The target is a tyrosine-type recombinase/integrase from Iocasia fonsfrigidae, and the sequence shown may be a single domain of it. Enzymes of this family cut and rejoin DNA strands, using a tyrosine as the catalytic nucleophile.

Target sequence: MFCVNKKLGLRYYSLNEIKKVIQITQNLKHKTILVFIYSSGLRVSEVVKIKMNHIDIERKMLRVPQGKGKKDRYTILSDTALLYLRAYRSKYKIYEWLFPGRGEKHLSVRSVQKIFKKAVSKGI

The site lies on helices of the target. Its greasy part includes L28, L83, Y84 and A87; around this sit the positively charged K31, R86, R89 and K91, with the polar Q23, T80 and S90 and the acidic D79 nearby.

The binder is a 66-residue minibinder that meets this surface with its helices 1 and 3.

Starting binder sequence: QESLEAYKVTRLMIDLIEMLENGDYRDPEFKEKLEQMKEIIEKNDDFDEDPKEGVKQLQEILDRLQ

Backbone model:
Amino acid sequence: MFCVNKKLGLRYYSLNEIKKVIQITQNLKHKTILVFIYSSGLRVSEVVKIKMNHIDIERKMLRVPQGKGKKDRYTILSDTALLYLRAYRSKYKIYEWLFPGRGEKHLSVRSVQKIFKKAVSKGI
Amino acid sequence: QESLEAYKVTRLMIDLIEMLENGDYRDPEFKEKLEQMKEIIEKNDDFDEDPKEGVKQLQEILDRLQ
């Protein structure tokens, strides 16, 4: 069995398995991260660098800076992703980084990988 | 009290989102939770726009599914 781990290994897991991982994830910040990755086709390296000004809620669009060739790319935010974003913003104060890490830095790729691995170990 | 009301609204919103994902929008509990969320927000003028817009979005989705 082979796993191509380009997007946190999500290409290996079935759609139903990813939904289960999201459902069992209790931490709202963690759940919102996973929903963004799954529903918008984001790399882990992309999700950690999202800022609030990258999101156009009215148009349901997310600007993803530093795509291949350093040109920005755009992706669509699902209704579910937008609902989770609203719940997340209701609970957490968001300044620069949508998903902050320690200090004024964004969350690390390693942290997101640990979030996913922990959820998989609980539900699958 | 204000943090308690914010906590309750956030919990209701998450529950409603999860019910939508499971297809449980016809369960009477869905509408009951949505009305509870609306009531809490209406009683407290200090709520931010995110919970208010969340209610509007949830109601719009419910209307389309019926």
């Amino acid at each position: 069995m082979f796993c191509v781990n380009k997007k946190l290994g999500l290409r290996y897991y079935s759609l139903n398995e990813i939904k289960k991982v999201i459902q069992i994830t209790q931490n709202l910040k963690h759940k919102t991260i996973l929903v963004f990755i799954y529903s918008s086709g984001l790399r882990v390296s992309e999700v950690v660098k999202i800022k609030m000004n990258h999101i156009d809620i009215e148009r349901k669009m997310l600007r993803v800076p530093q795509g291949k060739g350093k040109k920005d790319r755009y992706t669509i935010l699902s209704d579910t992703a937008l609902l989770y974003l609203r719940a997340y913003r209701s609970k957490y104060k968001i300044y620069e980084w949508l998903f902050p890490g320690r200090g004024e830095k964004h969350l690390s790729v390693r942290s997101v990988q640990k979030i996913f691995k922990k959820a998989v170990s609980k539900g699958i | 009290q204000e943090s308690l009301e914010a906590y309750k609204v956030t919990r209701l919103m998450i529950d409603l989102i999860e019910m939508l994902e499971n297809g449980d929008y016809r369960d009477p509990e869905f509408k009951e939770k949505l009305e509870q969320m609306k009531e809490i927000i209406e009683k407290n003028d200090d709520f931010d726009e995110d919970p208010k817009e969340g209610v509007k979005q949830l109601q719009e989705i419910l209307d389309r599914l019926q």

In the starting model, binder residues M13, I14 and I17 on helix 1 cover target residues R86, A87, L28, L83 and Y84. Binder E18 forms a salt bridge with target K31, and binder D50 on helix 3 forms salt bridges with R86 and R89. Every structure and every outcome described here is computed by a prediction model; none has been tested at the bench.

Each candidate below is compared with the parent, the best design so far.

Candidate 1: I17V

The substitution I17V, in the middle of helix 1, is predicted to be severely damaging, and the parent stays as it was. In the parent, I17 rests against target L83 and Y84. With valine, the model no longer settles on a dependable placement of the binder, so no new contacts can be read. Valine is slightly smaller than isoleucine, and the likely inference is that it fills this greasy spot less well.

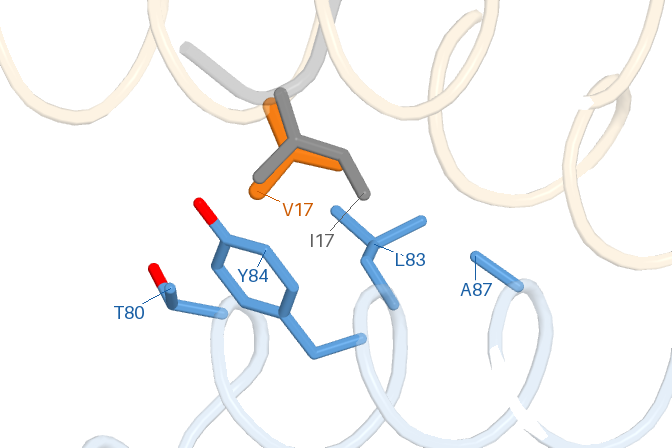
Close-up of I17V near target residues T80, L83, Y84 and A87, with the old side chain in gray, the new one in orange and the target in blue. Only one of the repeated predictions is pictured each time, with dashes for its possible hydrogen bonds; the text goes by what most predictions agree on, which may be fewer bonds.

Candidate 2: E2M and I14L

This candidate pairs E2M, in the loop before helix 1, with I14L on helix 1. Together they are predicted to be tolerated, with essentially no change in binding, and neither is carried forward. E2 has no steady partner on the target, while M2 lies against K91. I14 touches L28, and L14 keeps that contact and adds A87. Isoleucine and leucine are alike in size and greasiness, which may be why so little changes.

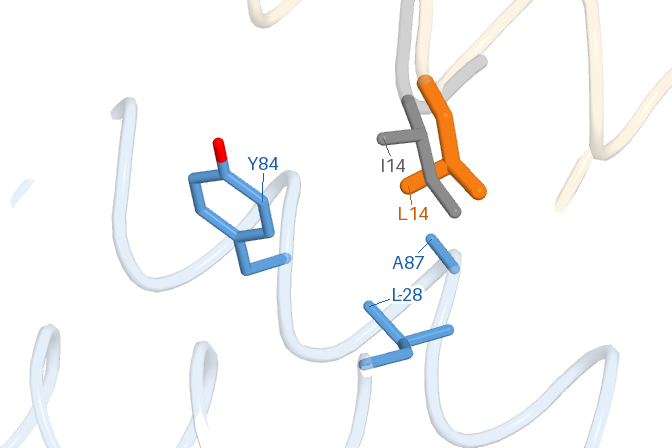
Close-up of I14L near target residues L28, Y84 and A87.

Candidate 3: P51S

P51S, on helix 3, is predicted to bind more tightly than the parent by a plain margin, and it becomes part of the new parent. P51 makes only marginal contact with target S90; S51 hydrogen-bonds to it. Binder D48 gains a hydrogen bond to S90 as well, while E21 gives up its packing against Y84. A plausible reason is that a small polar side chain suits a polar serine better than proline does.

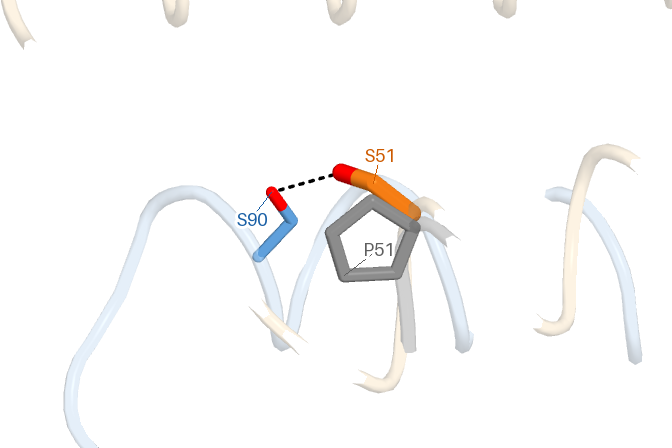
Close-up of P51S near target residue S90.

Candidate 4: L58A and R64K

Two helix 3 substitutions, L58A and R64K, arrive together and are predicted to bind far more weakly; the parent is kept. L58 sits on target L83, and A58 hardly reaches it. R64 pairs with the acidic D79 in a salt bridge that K64 does not make, although lysine carries the same charge. Elsewhere M13 loses R86 and A87, and N22 loses its hydrogen bond to Q23, while I61 gains L83. The smaller alanine probably leaves L83 less covered, but the two effects cannot be separated.

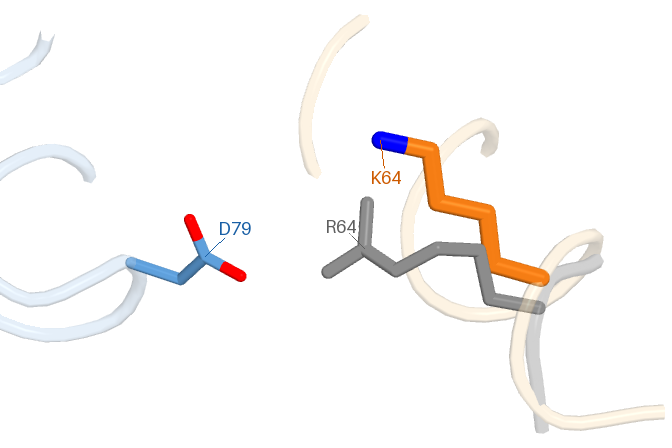
Close-up of R64K near target residue D79.

Candidate 5: E18Y

E18Y, on helix 1, is predicted to be strongly damaging, so E18 remains in the parent. The glutamate forms a salt bridge with target K31. The tyrosine instead leans on T80, L83 and Y84, and the whole binder takes up a different pose. The new contacts are more numerous, yet they do not compensate. It seems likely that a negative charge is worth more opposite this lysine than a neutral aromatic ring.

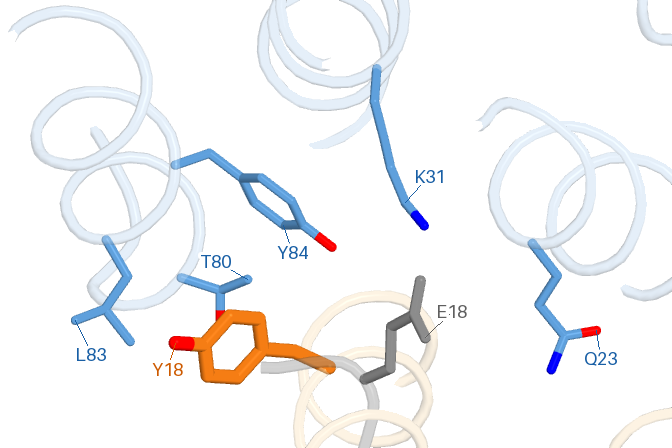
Close-up of E18Y near target residues Q23, K31, T80, L83 and Y84.

Candidate 6: G54Y

With G54Y, on helix 3, predicted binding is about level with the parent: the substitution is tolerated but not adopted. G54 has only slight contact with L83 and R86, whereas Y54 rests firmly on both. I14 also gains K31, and I61 gains L83. Against this, M13 loses R86, N22 loses its hydrogen bond to Q23, and D48 loses its hydrogen bond to S90. Gains and losses may simply offset each other.

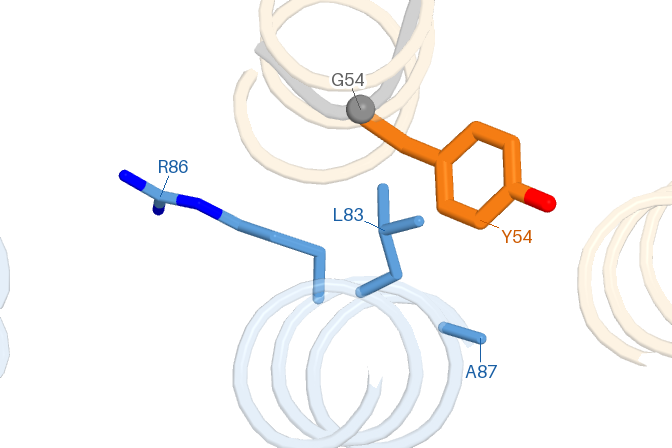
Close-up of G54Y near target residues L83, R86 and A87.

Candidate 7: M13F

M13F, on helix 1, is predicted to be advantageous, again by a plain margin, and F13 joins S51 in the parent. M13 lies against target R86 and A87; F13 keeps both and adds L83. The hydrogen bonds from D48 and S51 to S90 disappear, yet the prediction still improves. The broad, greasy aromatic ring probably suits this mixed surface of leucine, alanine and arginine.

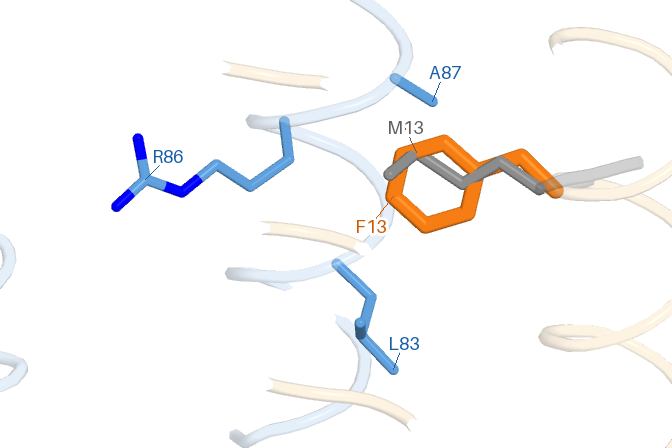
Close-up of M13F near target residues L83, R86 and A87.

Candidate 8: D50N

D50N, on helix 3, is predicted to bind far more weakly, and the parent keeps its aspartate. D50 makes salt bridges with target R86 and R89 and also touches S90. N50 still lies against both arginines, and it hydrogen-bonds to S90 and to the backbone of R86, but the salt bridges are gone. D48 also loses its contact with S90. The inference is that negative charge, more than shape or hydrogen bonding, matters beside these two arginines.

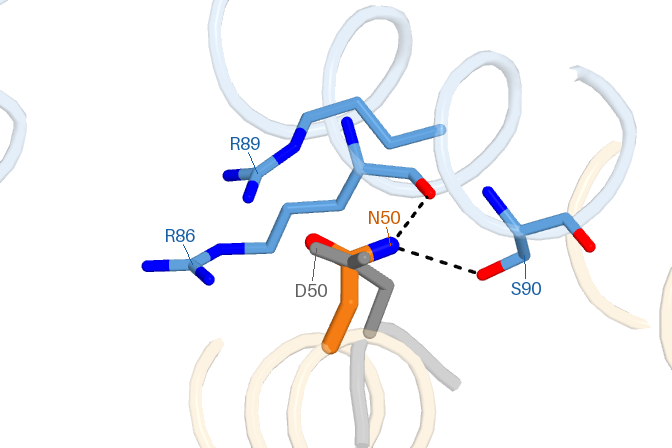
Close-up of D50N near target residues R86, R89 and S90.

Candidate 9: I17W and D50Q

I17W on helix 1 and D50Q on helix 3 are combined here, and the pair is predicted to be severely damaging. Nothing is carried forward. The parent's I17 covers L83 and Y84, and its D50 pairs with R86 and R89; the model gives the double variant no reliable placement, so its contacts are unknown. Glutamine has no charge to offer the arginines, and tryptophan is much bulkier than isoleucine. Either could contribute, and the result does not say which does.

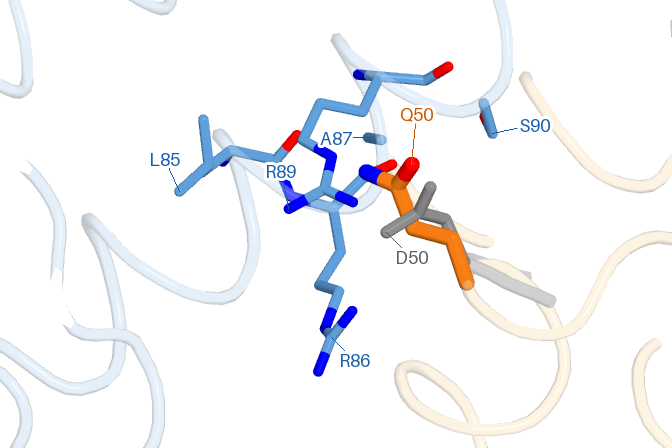
Close-up of D50Q, laid onto the earlier design's pose, near target residues L85, R86, A87, R89 and S90.

Candidate 10: I17V

I17V returns, now in a parent carrying S51 and F13, and is again predicted to be strongly damaging. The parent keeps I17. This time the model places the binder, and V17 touches the same L83 and Y84 as I17 does. T10 even gains K91, E21 gains Y84, and Q57 gains a hydrogen bond to the backbone of D79. The contacts therefore do not explain the drop, though valine's smaller size remains a possible cause.

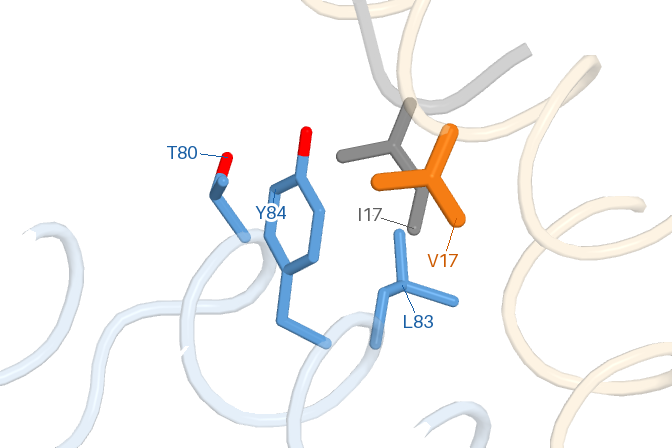
Close-up of I17V near target residues T80, L83 and Y84.

Candidate 11: D46G and L62W

D46G, in the loop before helix 3, and L62W, on helix 3, are together predicted to bind plainly more weakly, so both are dropped. Neither position has a steady target contact before or after. E18 adds packing on K31 and E21 on Y84, while D50 loses S90. These shifts do not account for the result, and the two substitutions cannot be told apart.

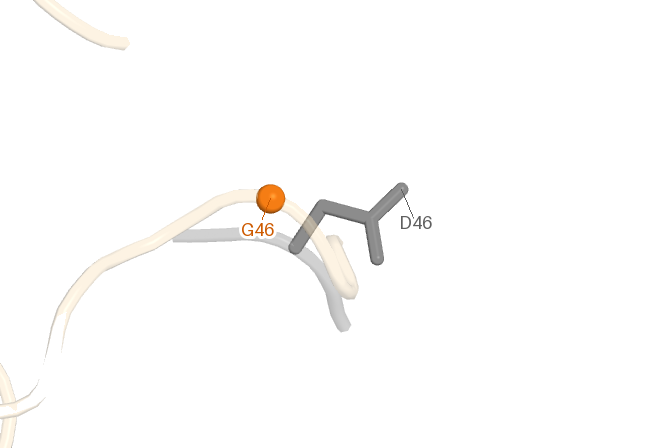
Close-up of D46G, with no target residue close enough to be drawn.

Candidate 12: Q57A

Q57A, on helix 3, is predicted to be severely damaging, and Q57 stays. In this parent the glutamine only grazes target L82, L83 and R86; the alanine retains a faint contact with L83 alone. Alanine is shorter and lacks the polar amide, but so large a predicted loss is more than these slight contacts explain.

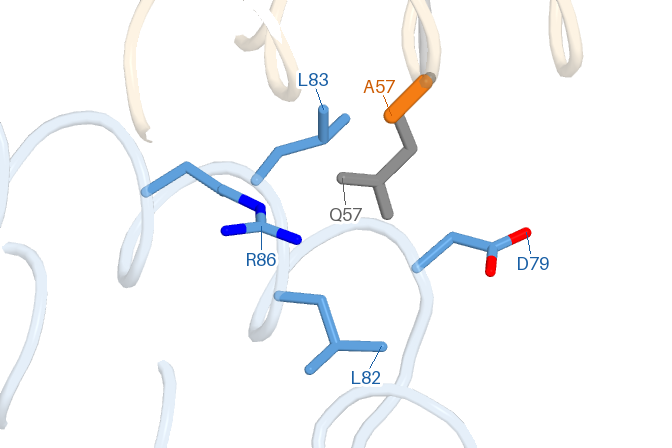
Close-up of Q57A near target residues D79, L82, L83 and R86.

Candidate 13: E2M and T10L

E2M, in the leading loop, and T10L, on helix 1, are jointly predicted to bind more tightly by a plain margin. Both enter the parent. M2 lies against K91, which E2 only grazes. T10 has slight contact with L28 and S90, while L10 settles onto L28, A87 and K91. E21 gains Y84 and D50 loses S90. Leucine's larger greasy side chain plausibly suits L28 and A87, but the pair is not separated here.

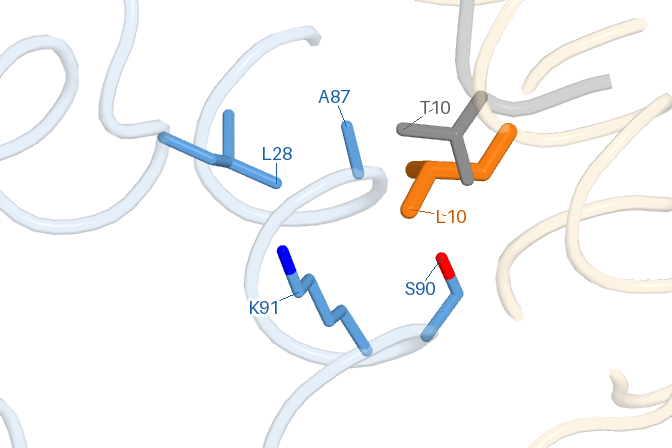
Close-up of T10L near target residues L28, A87, S90 and K91.

Candidate 14: I17G

I17G, on helix 1, is predicted to bind far more weakly, and isoleucine is retained. I17 covers L83 and Y84, but the glycine variant has no trustworthy modelled placement. Glycine has no side chain to cover those residues, which is the likely reason.

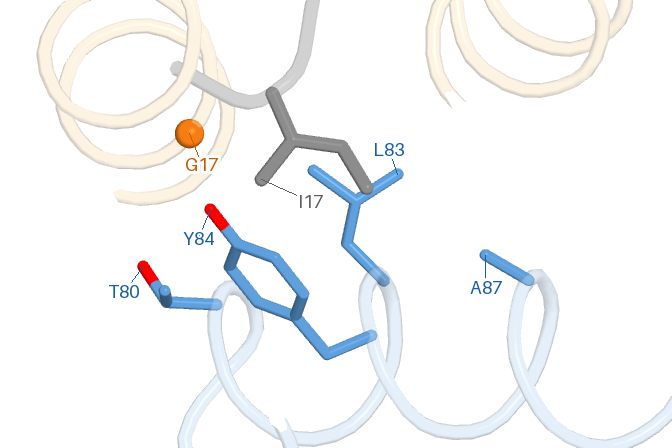
Close-up of I17G near target residues T80, L83, Y84 and A87.

Candidate 15: I17Y and E53D

I17Y on helix 1 and E53D on helix 3 are together predicted to be severely damaging; the parent is unchanged. I17 rests on L83 and Y84, and E53 on R86. The model does not place the variant reliably. Tyrosine is larger and more polar than isoleucine, while aspartate keeps glutamate's charge on a shorter side chain, so position 17 is the likelier culprit, though this is not isolated.

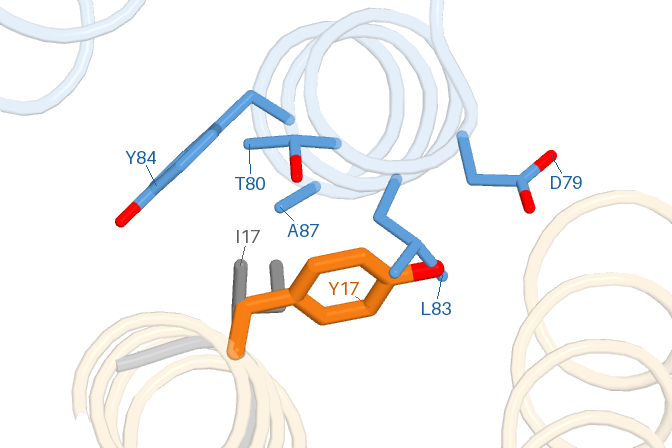
Close-up of I17Y, laid onto the earlier design's pose, near target residues D79, T80, L83, Y84 and A87.

Candidate 16: L10V and F13Y

L10V and F13Y, both on helix 1, are predicted to bind far more weakly as a pair, and neither is kept. L10 covers L28, A87 and K91; F13 covers L83, R86 and A87. No dependable pose emerges for the variant. Valine is smaller than leucine, and tyrosine adds a polar hydroxyl to the ring; either may be at fault.

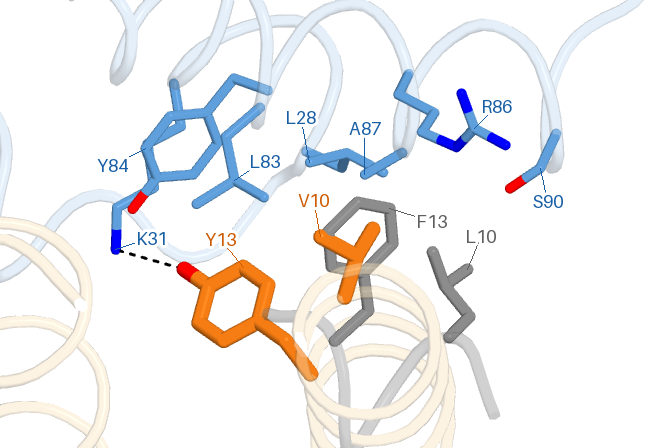
Close-up of F13Y and L10V near target residues L28, K31, L83, Y84, R86, A87 and S90.

The final design

The best design carries E2M, T10L, M13F and P51S, and is predicted to bind far more tightly than the starting binder.

Final binder sequence: QMSLEAYKVLRLFIDLIEMLENGDYRDPEFKEKLEQMKEIIEKNDDFDEDSKEGVKQLQEILDRLQ

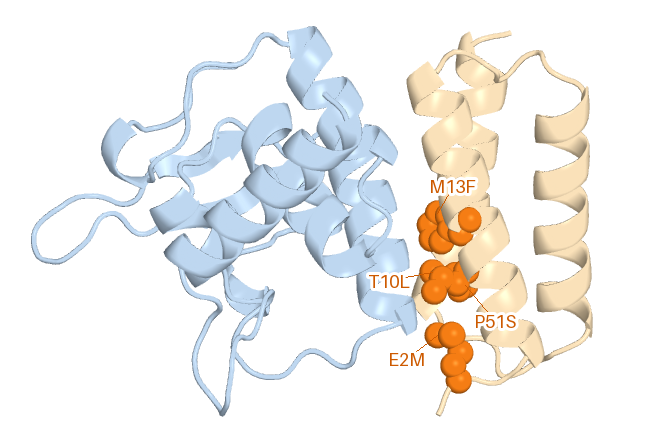
The whole final complex, with the target in pale blue, the binder in pale orange and the side chains that differ from the start as orange spheres.

What this target wants from a binder

The predictions favor a greasy face on helix 1 set against L28, L83, Y84 and A87. Position 17 is the strictest: isoleucine is favored, and valine and glycine each fail alone, while tryptophan and tyrosine fail in company. Position 13 favors phenylalanine over methionine. Leucine at 10 looks favorable, though it arrived with M2, and position 14 appears to accept isoleucine or leucine.

Around that face, the predictions favor negative charge opposite the target's positive residues: E18 for K31, and D50 for R86 and R89. Losing the charge at either position is predicted to be costly, even when other contacts replace it. On helix 3, Q57 is worth keeping for reasons the contacts leave open, L58 probably so, and a small polar serine is favored over proline at 51. What to avoid is trimming or swapping I17, neutralizing E18 or D50, and judging a substitution by its number of contacts alone.